Engineer: The target is a lysozyme from Pseudomonadota: MPTTTTHCSANPPTDANANLSLSAEGQRALQQNEGLRRVYYNDTANNCTFGVGSLAHMGPCTARELGQPVPDSAIRAQLATGIRRAEQIVRNAVPGQALTQEQFDAAVSFAYNVPGGARAALNPANRGDMAAVARNMNDYVYVHAHDAHGRPVGPPLRSDGLVSRRRREAAPFLASPPAPASALEPASGATP

The starting nanobody, numbered sequentially along its chain, is: EVQLLESGGGLVQPGGSLRLSCAASGFTVSSSYNSWVRQAPGKGPEWVSGIFPTGSFIYYADSVKGRFTISRDNSKNTLYLQMNSLRAEDTAVYYCAKTEIPRGQVLFLYRGQGTLVTVSS

Co-folded model of the target and the binder:
Amino acid sequence: MPTTTTHCSANPPTDANANLSLSAEGQRALQQNEGLRRVYYNDTANNCTFGVGSLAHMGPCTARELGQPVPDSAIRAQLATGIRRAEQIVRNAVPGQALTQEQFDAAVSFAYNVPGGARAALNPANRGDMAAVARNMNDYVYVHAHDAHGRPVGPPLRSDGLVSRRRREAAPFLASPPAPASALEPASGATP
Amino acid sequence: EVQLLESGGGLVQPGGSLRLSCAASGFTVSSSYNSWVRQAPGKGPEWVSGIFPTGSFIYYADSVKGRFTISRDNSKNTLYLQMNSLRAEDTAVYYCAKTEIPRGQVLFLYRGQGTLVTVSS
């Protein structure tokens, strides 16, 4: 006699990754990817930035901002906030598939840099298609410069720093599941 | 729900022309930065052209400038790519994308299934 179940277990609640947080190694890698600057500076897209990739405002720093120090407490607070946001983006994007710690860390690094693109890039993980996640991440390598009024100028430019960073972030999604073999080691930081 | 549906691809001889269409729903094309992106077999994606919101600018990749024209029809909420003087290296799957540039980084937030363009003699 066939057993038919209509239990609601077919759609488990979210959070296949609820118990994961960015690891200490993942946080070191994130800071390497973003860099740490204790002053206001213009990022590669010409937006005024500080700390670990924290946006001060769109468009370039003013002359009074450029090079001005930022307190360590503000840097740490903004980093912690950015990490928590990125973690939640990853958990919300991949509710149906448990990630490895290495995959989760990489996804958090990606979502920290590209919060608006993370859902679309990570979605294939929900069907186990990790290669598609890796391919999607490699789409996010273009930047537009901004003028003094915060408007985009010129055609988008492909950033070598972002290409390198995306390869590092994609690597855990391409790795075989070996015994304790490590994922690709970070060799250099990407320029934001 | 944001959706983009590309069409108009096909097989064409070198020197020929095609017009790609992208029907958009869930957002207003004229209020958004929208792009055409292509992906040739075995290669990474290549941004082709982009059009900014009303009163904005149009940009092209150097590889297509002078041959391709991006446009939109706001009454149909549709984006177009007119492709002339096609070459074998234009062979790719073409996607339209709702694009954002938070902090200047180009995000292809939503794109459709793509439409295949094959340029072959």
């Amino acid at each position: 006699m066939p057993t038919t179940t209509t239990h609601c277990s077919a759609n488990p609640p979210t959070d296949a990754n609820a118990n994961l947080s960015l690891s200490a190694e993942g946080q070191r890698a994130l800071q390497q990817n973003e860099g740490l600057r204790r002053v206001y500076y213009n990022d590669t897209a010409n937006n005024c930035t500080f700390g670990v990739g924290s946006l001060a405002h769109m468009g370039p720093c003013t002359a009074r901002e450029l090079g001005q120090p930022v307190p360590d407490s503000a840097i740490r607070a903004q980093l912690a906030t950015g990490i928590r946001r990125a973690e939640q983006i990853v958990r919300n994007a991949v509710p149906g598939q448990a990630l490895t710690q290495e995959q989760f860390d990489a996804a958090v690094s990606f979502a920290y840099n590209v919060p608006g693109g993370a859902r679309a890039a990570l979605n294939p993980a929900n069907r186990g298609d990790m290669a598609a996640v890796a391919r999607n991440m490699n789409d996010y390598v273009y930047v537009h410069a901004h003028d003094a009024h915060g408007r985009p100028v010129g055609p988008p430019l492909r950033s070598d720093g972002l290409v390198s960073r995306r390869r590092r972030e994609a690597a855990p999604f391409l790795a075989s599941p070996p015994a304790p073999a490590s994922a690709l080691e970070p060799a250099s930081g990407a320029t934001p | 729900e944001v959706q983009l549906l590309e069409s108009g691809g096909g097989l064409v001889q070198p020197g020929g022309s095609l017009r790609l269409s992208c029907a958009a729903s869930g957002f207003t094309v004229s209020s958004s930065y929208n792009s055409w992106v292509r992906q040739a077999p075995g290669k990474g994606p290549e941004w082709v052209s982009g059009i900014f919101p009303t009163g904005s600018f149009i940009y092209y990749a150097d590889s297509v400038k002078g041959r391709f024209t991006i446009s939109r029809d706001n009454s149909k909420n549709t984006l177009y790519l007119q492709m002339n003087s096609l070459r074998a290296e234009d062979t790719a799957v073409y996607y339209c994308a709702k694009t954002e540039i938070p902090r200047g980084q180009v995000l292809f937030l939503y794109r459709g299934q793509g439409t295949l363009v094959t340029v072959s003699s």

Analyst: Every structure and binding outcome here is predicted rather than measured.

Engineer: What does F108P, in the binder's CDR3, do?

Analyst: Predicted affinity falls. F108 only grazes target D139, and the proline design cannot be placed reliably, so the contacts don't explain the drop.

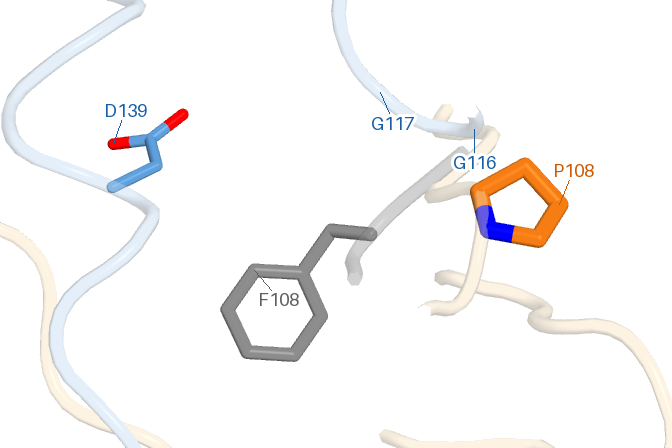
F108P overlaid on the earlier pose near target G116, G117 and D139, with the old side chain gray, the new one orange and target residues blue. The close-ups each come from a single predicted structure, whose polar contacts are dashed; only those that persist from model to model count as bonds in the text.

Engineer: Back on the starting design, what about Y59E in CDR2?

Analyst: It lowers predicted affinity. Y59 lies against target G154 and P155 and hydrogen-bonds to the G154 backbone. Glutamate's placement is uncertain, but a charged group probably replaces that ring poorly.

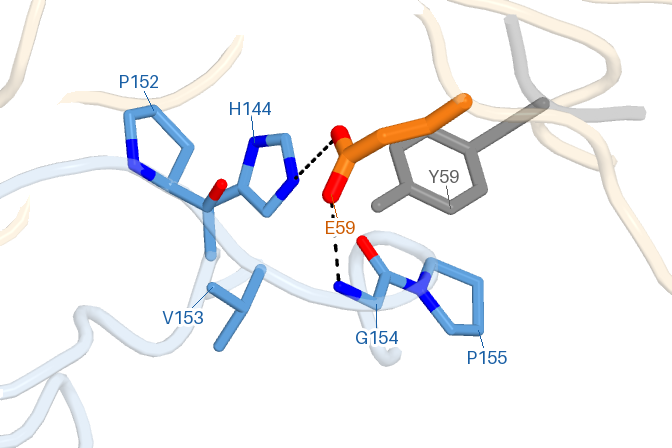
Y59E beside target P152, G154 and P155.

Engineer: And G104L in CDR3?

Analyst: Predicted affinity falls sharply. G104 makes a backbone-to-backbone hydrogen bond with target H144. Leucine may disturb that pairing, though there is no dependable structure to show it.

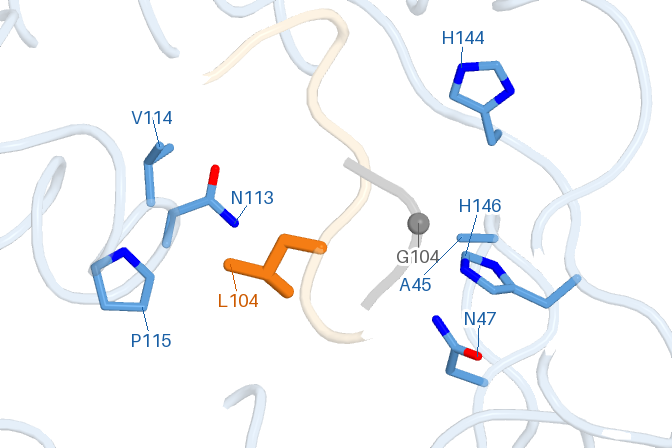
G104L among target N113, P115, H144 and H146.

Engineer: What happens with Y59L?

Analyst: Predicted affinity falls below the start's. The pose is unresolved, but leucine lacks the flat ring and hydroxyl that tyrosine offers target G154 and P155, suggesting that hydrophobicity alone is insufficient.

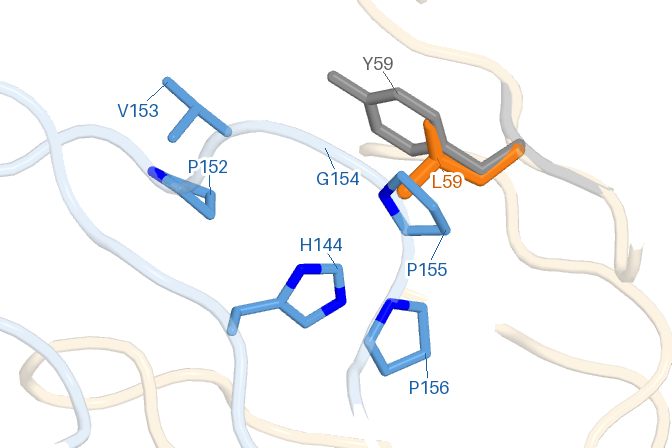
Y59L overlaid on the earlier pose near target G154, P155 and P156.

Engineer: How does F52Y, also in CDR2, fare?

Analyst: There is a large fall in predicted affinity. F52 rests against target H144 and P152. The added hydroxyl might crowd them or be buried without a partner, but the modelled complex is too uncertain to tell.

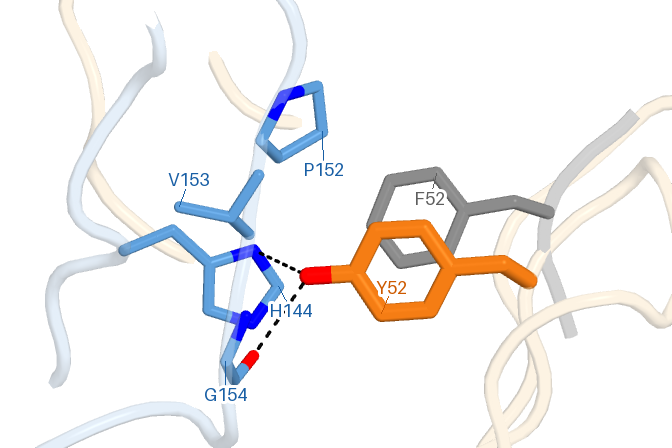
F52Y next to target H144 and P152.

Engineer: What about P102F in CDR3?

Analyst: Predicted affinity rises sharply, making this the best design so far. P102 has no lasting target contact, whereas phenylalanine meets target P115, and binder V106 gains contact with target P156. Aromatic rings pair well with proline, which plausibly contributes, as might freeing the loop's backbone.

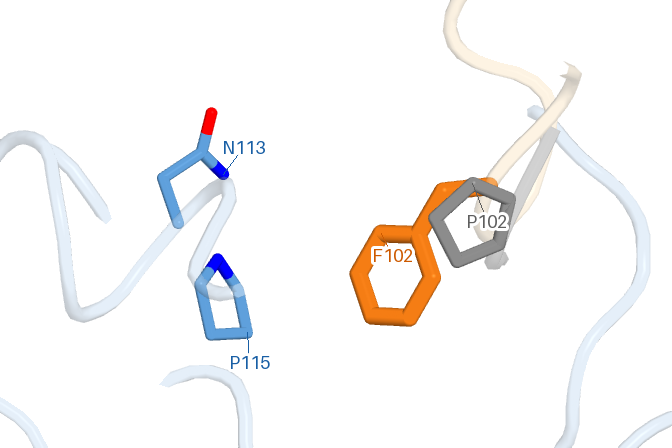
P102F beside target N113 and P115.

Engineer: Keeping F102, what does the neighbouring swap R103W do?

Analyst: Predicted affinity falls steeply. R103 forms a salt bridge with target D43 and leans on target L55. Tryptophan has no trustworthy placement, but its bulk and lack of charge are likely costs.

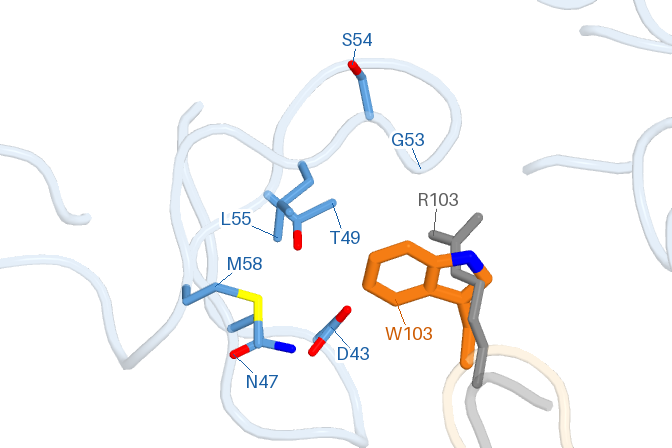
R103W near target D43, G53 and L55.

Engineer: And L107V, further along CDR3?

Analyst: Predicted affinity rises, and this becomes the best design so far. Leucine touches target V114 and Y140. Valine keeps both and adds target G116, which binder L109 now reaches too. The shorter side chain may let the loop settle closer to the target helix.

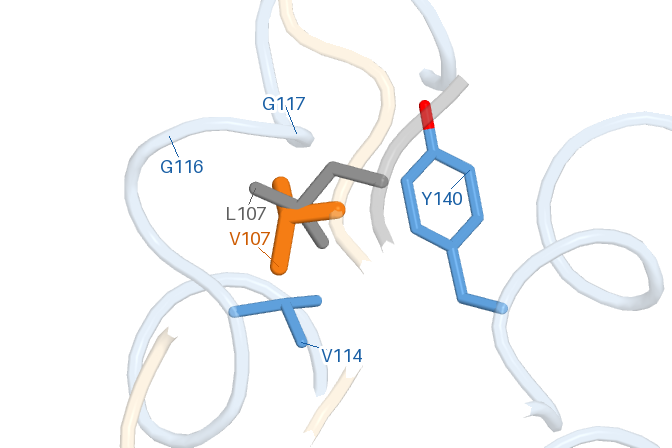
L107V among target V114, G116, G117 and Y140.

Engineer: With F102 and V107 as the base, what about Y33K in CDR1 together with F102H?

Analyst: The pair brings a large fall in predicted affinity. Y33 rests on target H144 and hydrogen-bonds to it, while lysine hardly reaches it. H102 contacts target G116 instead of P115. Binder V107 also loses target V114, and both V107 and L109 lose target G116. Either swap could be responsible.

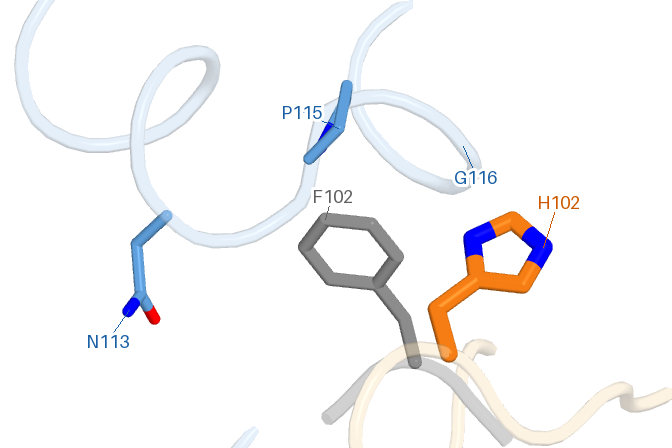
F102H near target N113, P115 and G116.

Engineer: How does Q105R in CDR3 compare with the best design so far?

Analyst: Its predicted affinity falls far below. Q105 hydrogen-bonds to target N113 and R166 and touches target L162. Arginine's position is unclear, but a longer, positive side chain probably fits badly beside target R166.

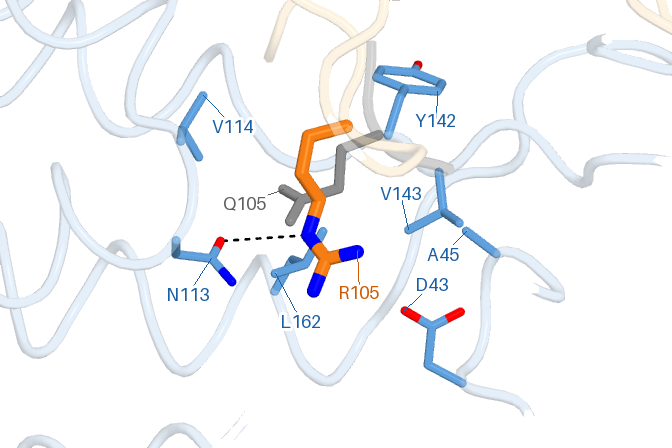
Q105R among target N113, V114, Y142 and L162.

Engineer: What does Y59I do?

Analyst: Predicted affinity falls. Isoleucine still meets target G154 and P155 but loses tyrosine's hydrogen bond, which in this background goes to the backbone of target P152. Together with the glutamate and leucine designs, this suggests a preference for tyrosine's ring, hydroxyl or both.

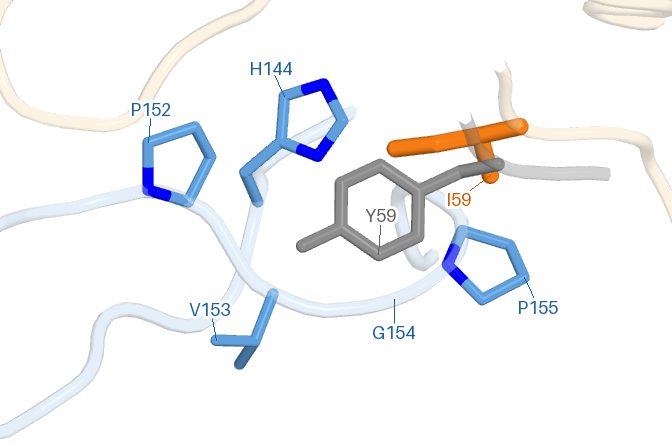
Y59I beside target P152, G154 and P155.

Engineer: And G104R combined with F108W?

Analyst: Predicted affinity holds about level, and neither swap is kept. R104 preserves the backbone bond to target H144 and adds contact with H146. W108 stays against target D139 but trades Y140, including a backbone hydrogen bond, for Y142. Binder R103 gains a salt bridge to target E34 while losing G53 and L55. Gains and losses may cancel, and position 104 evidently can hold more than glycine.

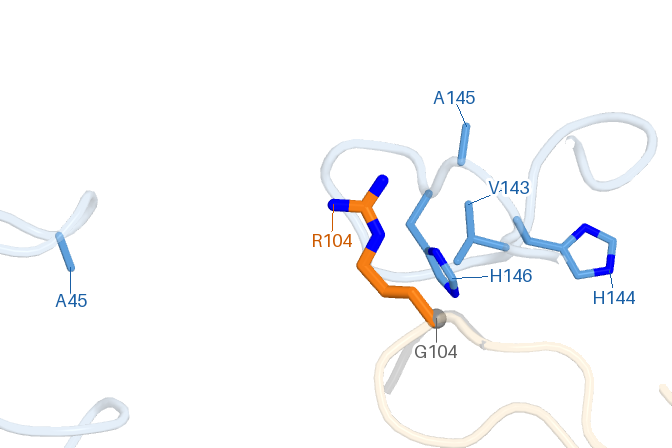
G104R near target V143, H144 and H146.

Engineer: What about N34M in CDR1 with F102H?

Analyst: Predicted affinity falls a long way. Neither residue at binder position 34 steadily touches the target. H102 again trades target P115 for G116, and binder V107 and L109 lose the same contacts as before. The repetition points toward histidine, though no design isolates it.

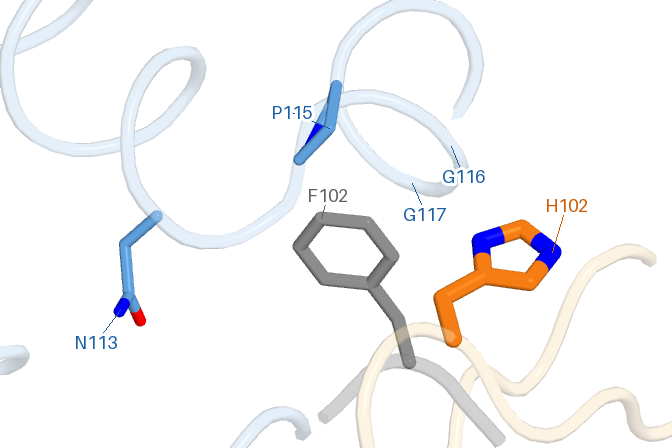
F102H beside target P115, G116 and G117.

Engineer: How do F52W and F102I fare together?

Analyst: They lower predicted affinity greatly. In the best design so far, F52 sits against target P152 and F102 against target P115. Both ring-to-proline contacts may suffer, but with two swaps and no reliable pose, the cause stays open.

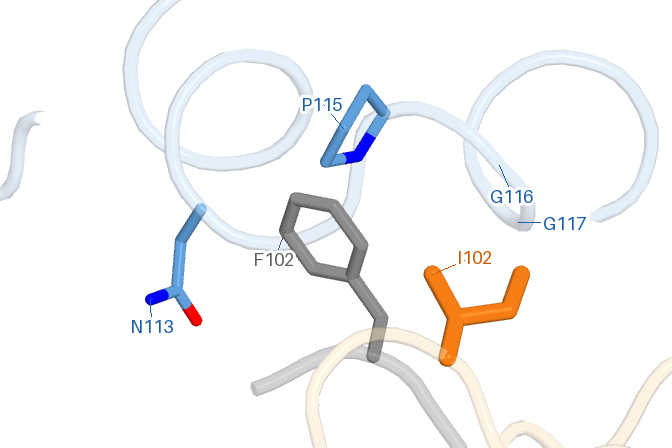
F102I near target N113, P115 and G116.

Engineer: And F57L in CDR2 with R103N?

Analyst: Predicted affinity falls sharply. F57 has no stable target contact, while R103 engages target D43, L55 and the G53 backbone. The new arrangement is uncertain. Losing arginine's charge and reach would fit the R103W result, although F57L may contribute.

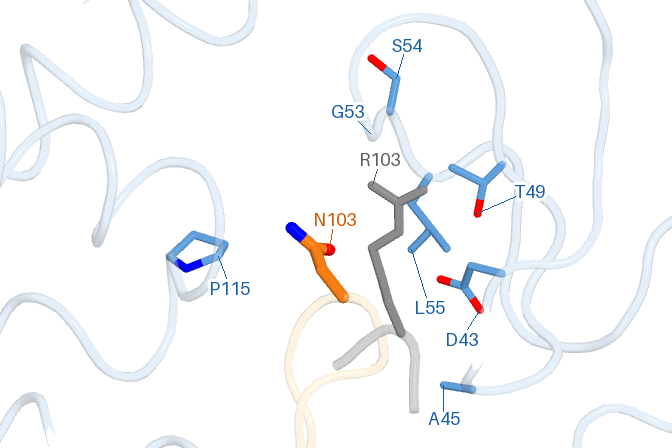
R103N near target D43, G53 and L55.

Engineer: What does E100L in CDR3 do?

Analyst: It causes a steep fall in predicted affinity. E100 merely brushes target G116, and the leucine design has no clear binding position, so the contacts leave this unexplained.

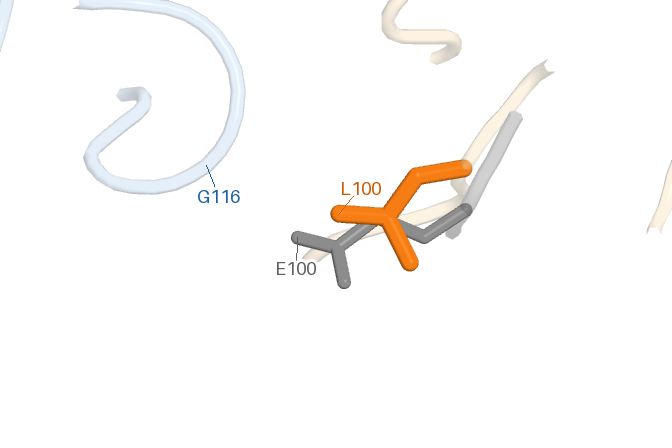
E100L beside target G116.

Engineer: What about F57Y together with F108P?

Analyst: Predicted affinity rises, and both swaps are kept. Y57 reaches target P152, which F57 does not steadily touch. P108 gives up target D139 but retains the contact and backbone hydrogen bond with target Y140. Binder Y59 gains contact with target H144 and P152, while binder I101 loses target P152 and binder V107 loses target G116. Since F108P alone lowers predicted affinity in the starting design, the gain could come from Y57, from proline suiting the changed loop, or both.

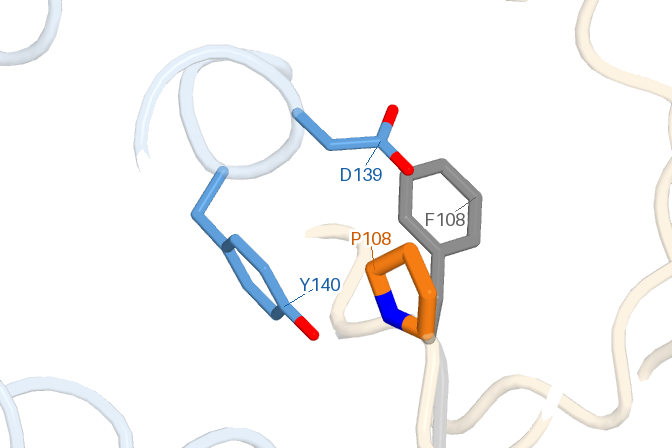
F108P beside target D139 and Y140.

Engineer: Which design is best overall?

Analyst: The one carrying F57Y, P102F, L107V and F108P, with a confidently modelled interface and predicted affinity far above the start's: EVQLLESGGGLVQPGGSLRLSCAASGFTVSSSYNSWVRQAPGKGPEWVSGIFPTGSYIYYADSVKGRFTISRDNSKNTLYLQMNSLRAEDTAVYYCAKTEIFRGQVVPLYRGQGTLVTVSS

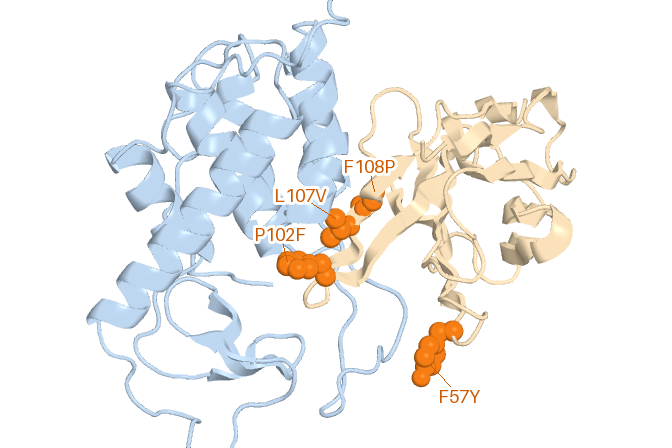
The whole final complex, with the target pale blue, the binder pale orange and side chains that differ from the start as orange spheres.

Engineer: So what does this target want from a binder?

Analyst: The predictions favor a CDR3 anchored through its backbone, with binder G104, V106 and P108 hydrogen-bonding to target H144, Y142 and Y140. Along that loop, they favor phenylalanine at 102 against target P115, arginine at 103 near target D43 and L55, neutral glutamine at 105 bonding to target N113 and R166, and compact valine at 107 against target V114 and Y140.

Elsewhere, binder aromatics Y33, W47, F52, Y57 and Y59 cover target Y142, H144 and the proline-rich loop from P152 to P156, while binder R111 pairs with target D139. The predictions disfavor replacing binder F102, R103 or Y59, enlarging F52, putting arginine at 105, and placing leucine at 100 or 104.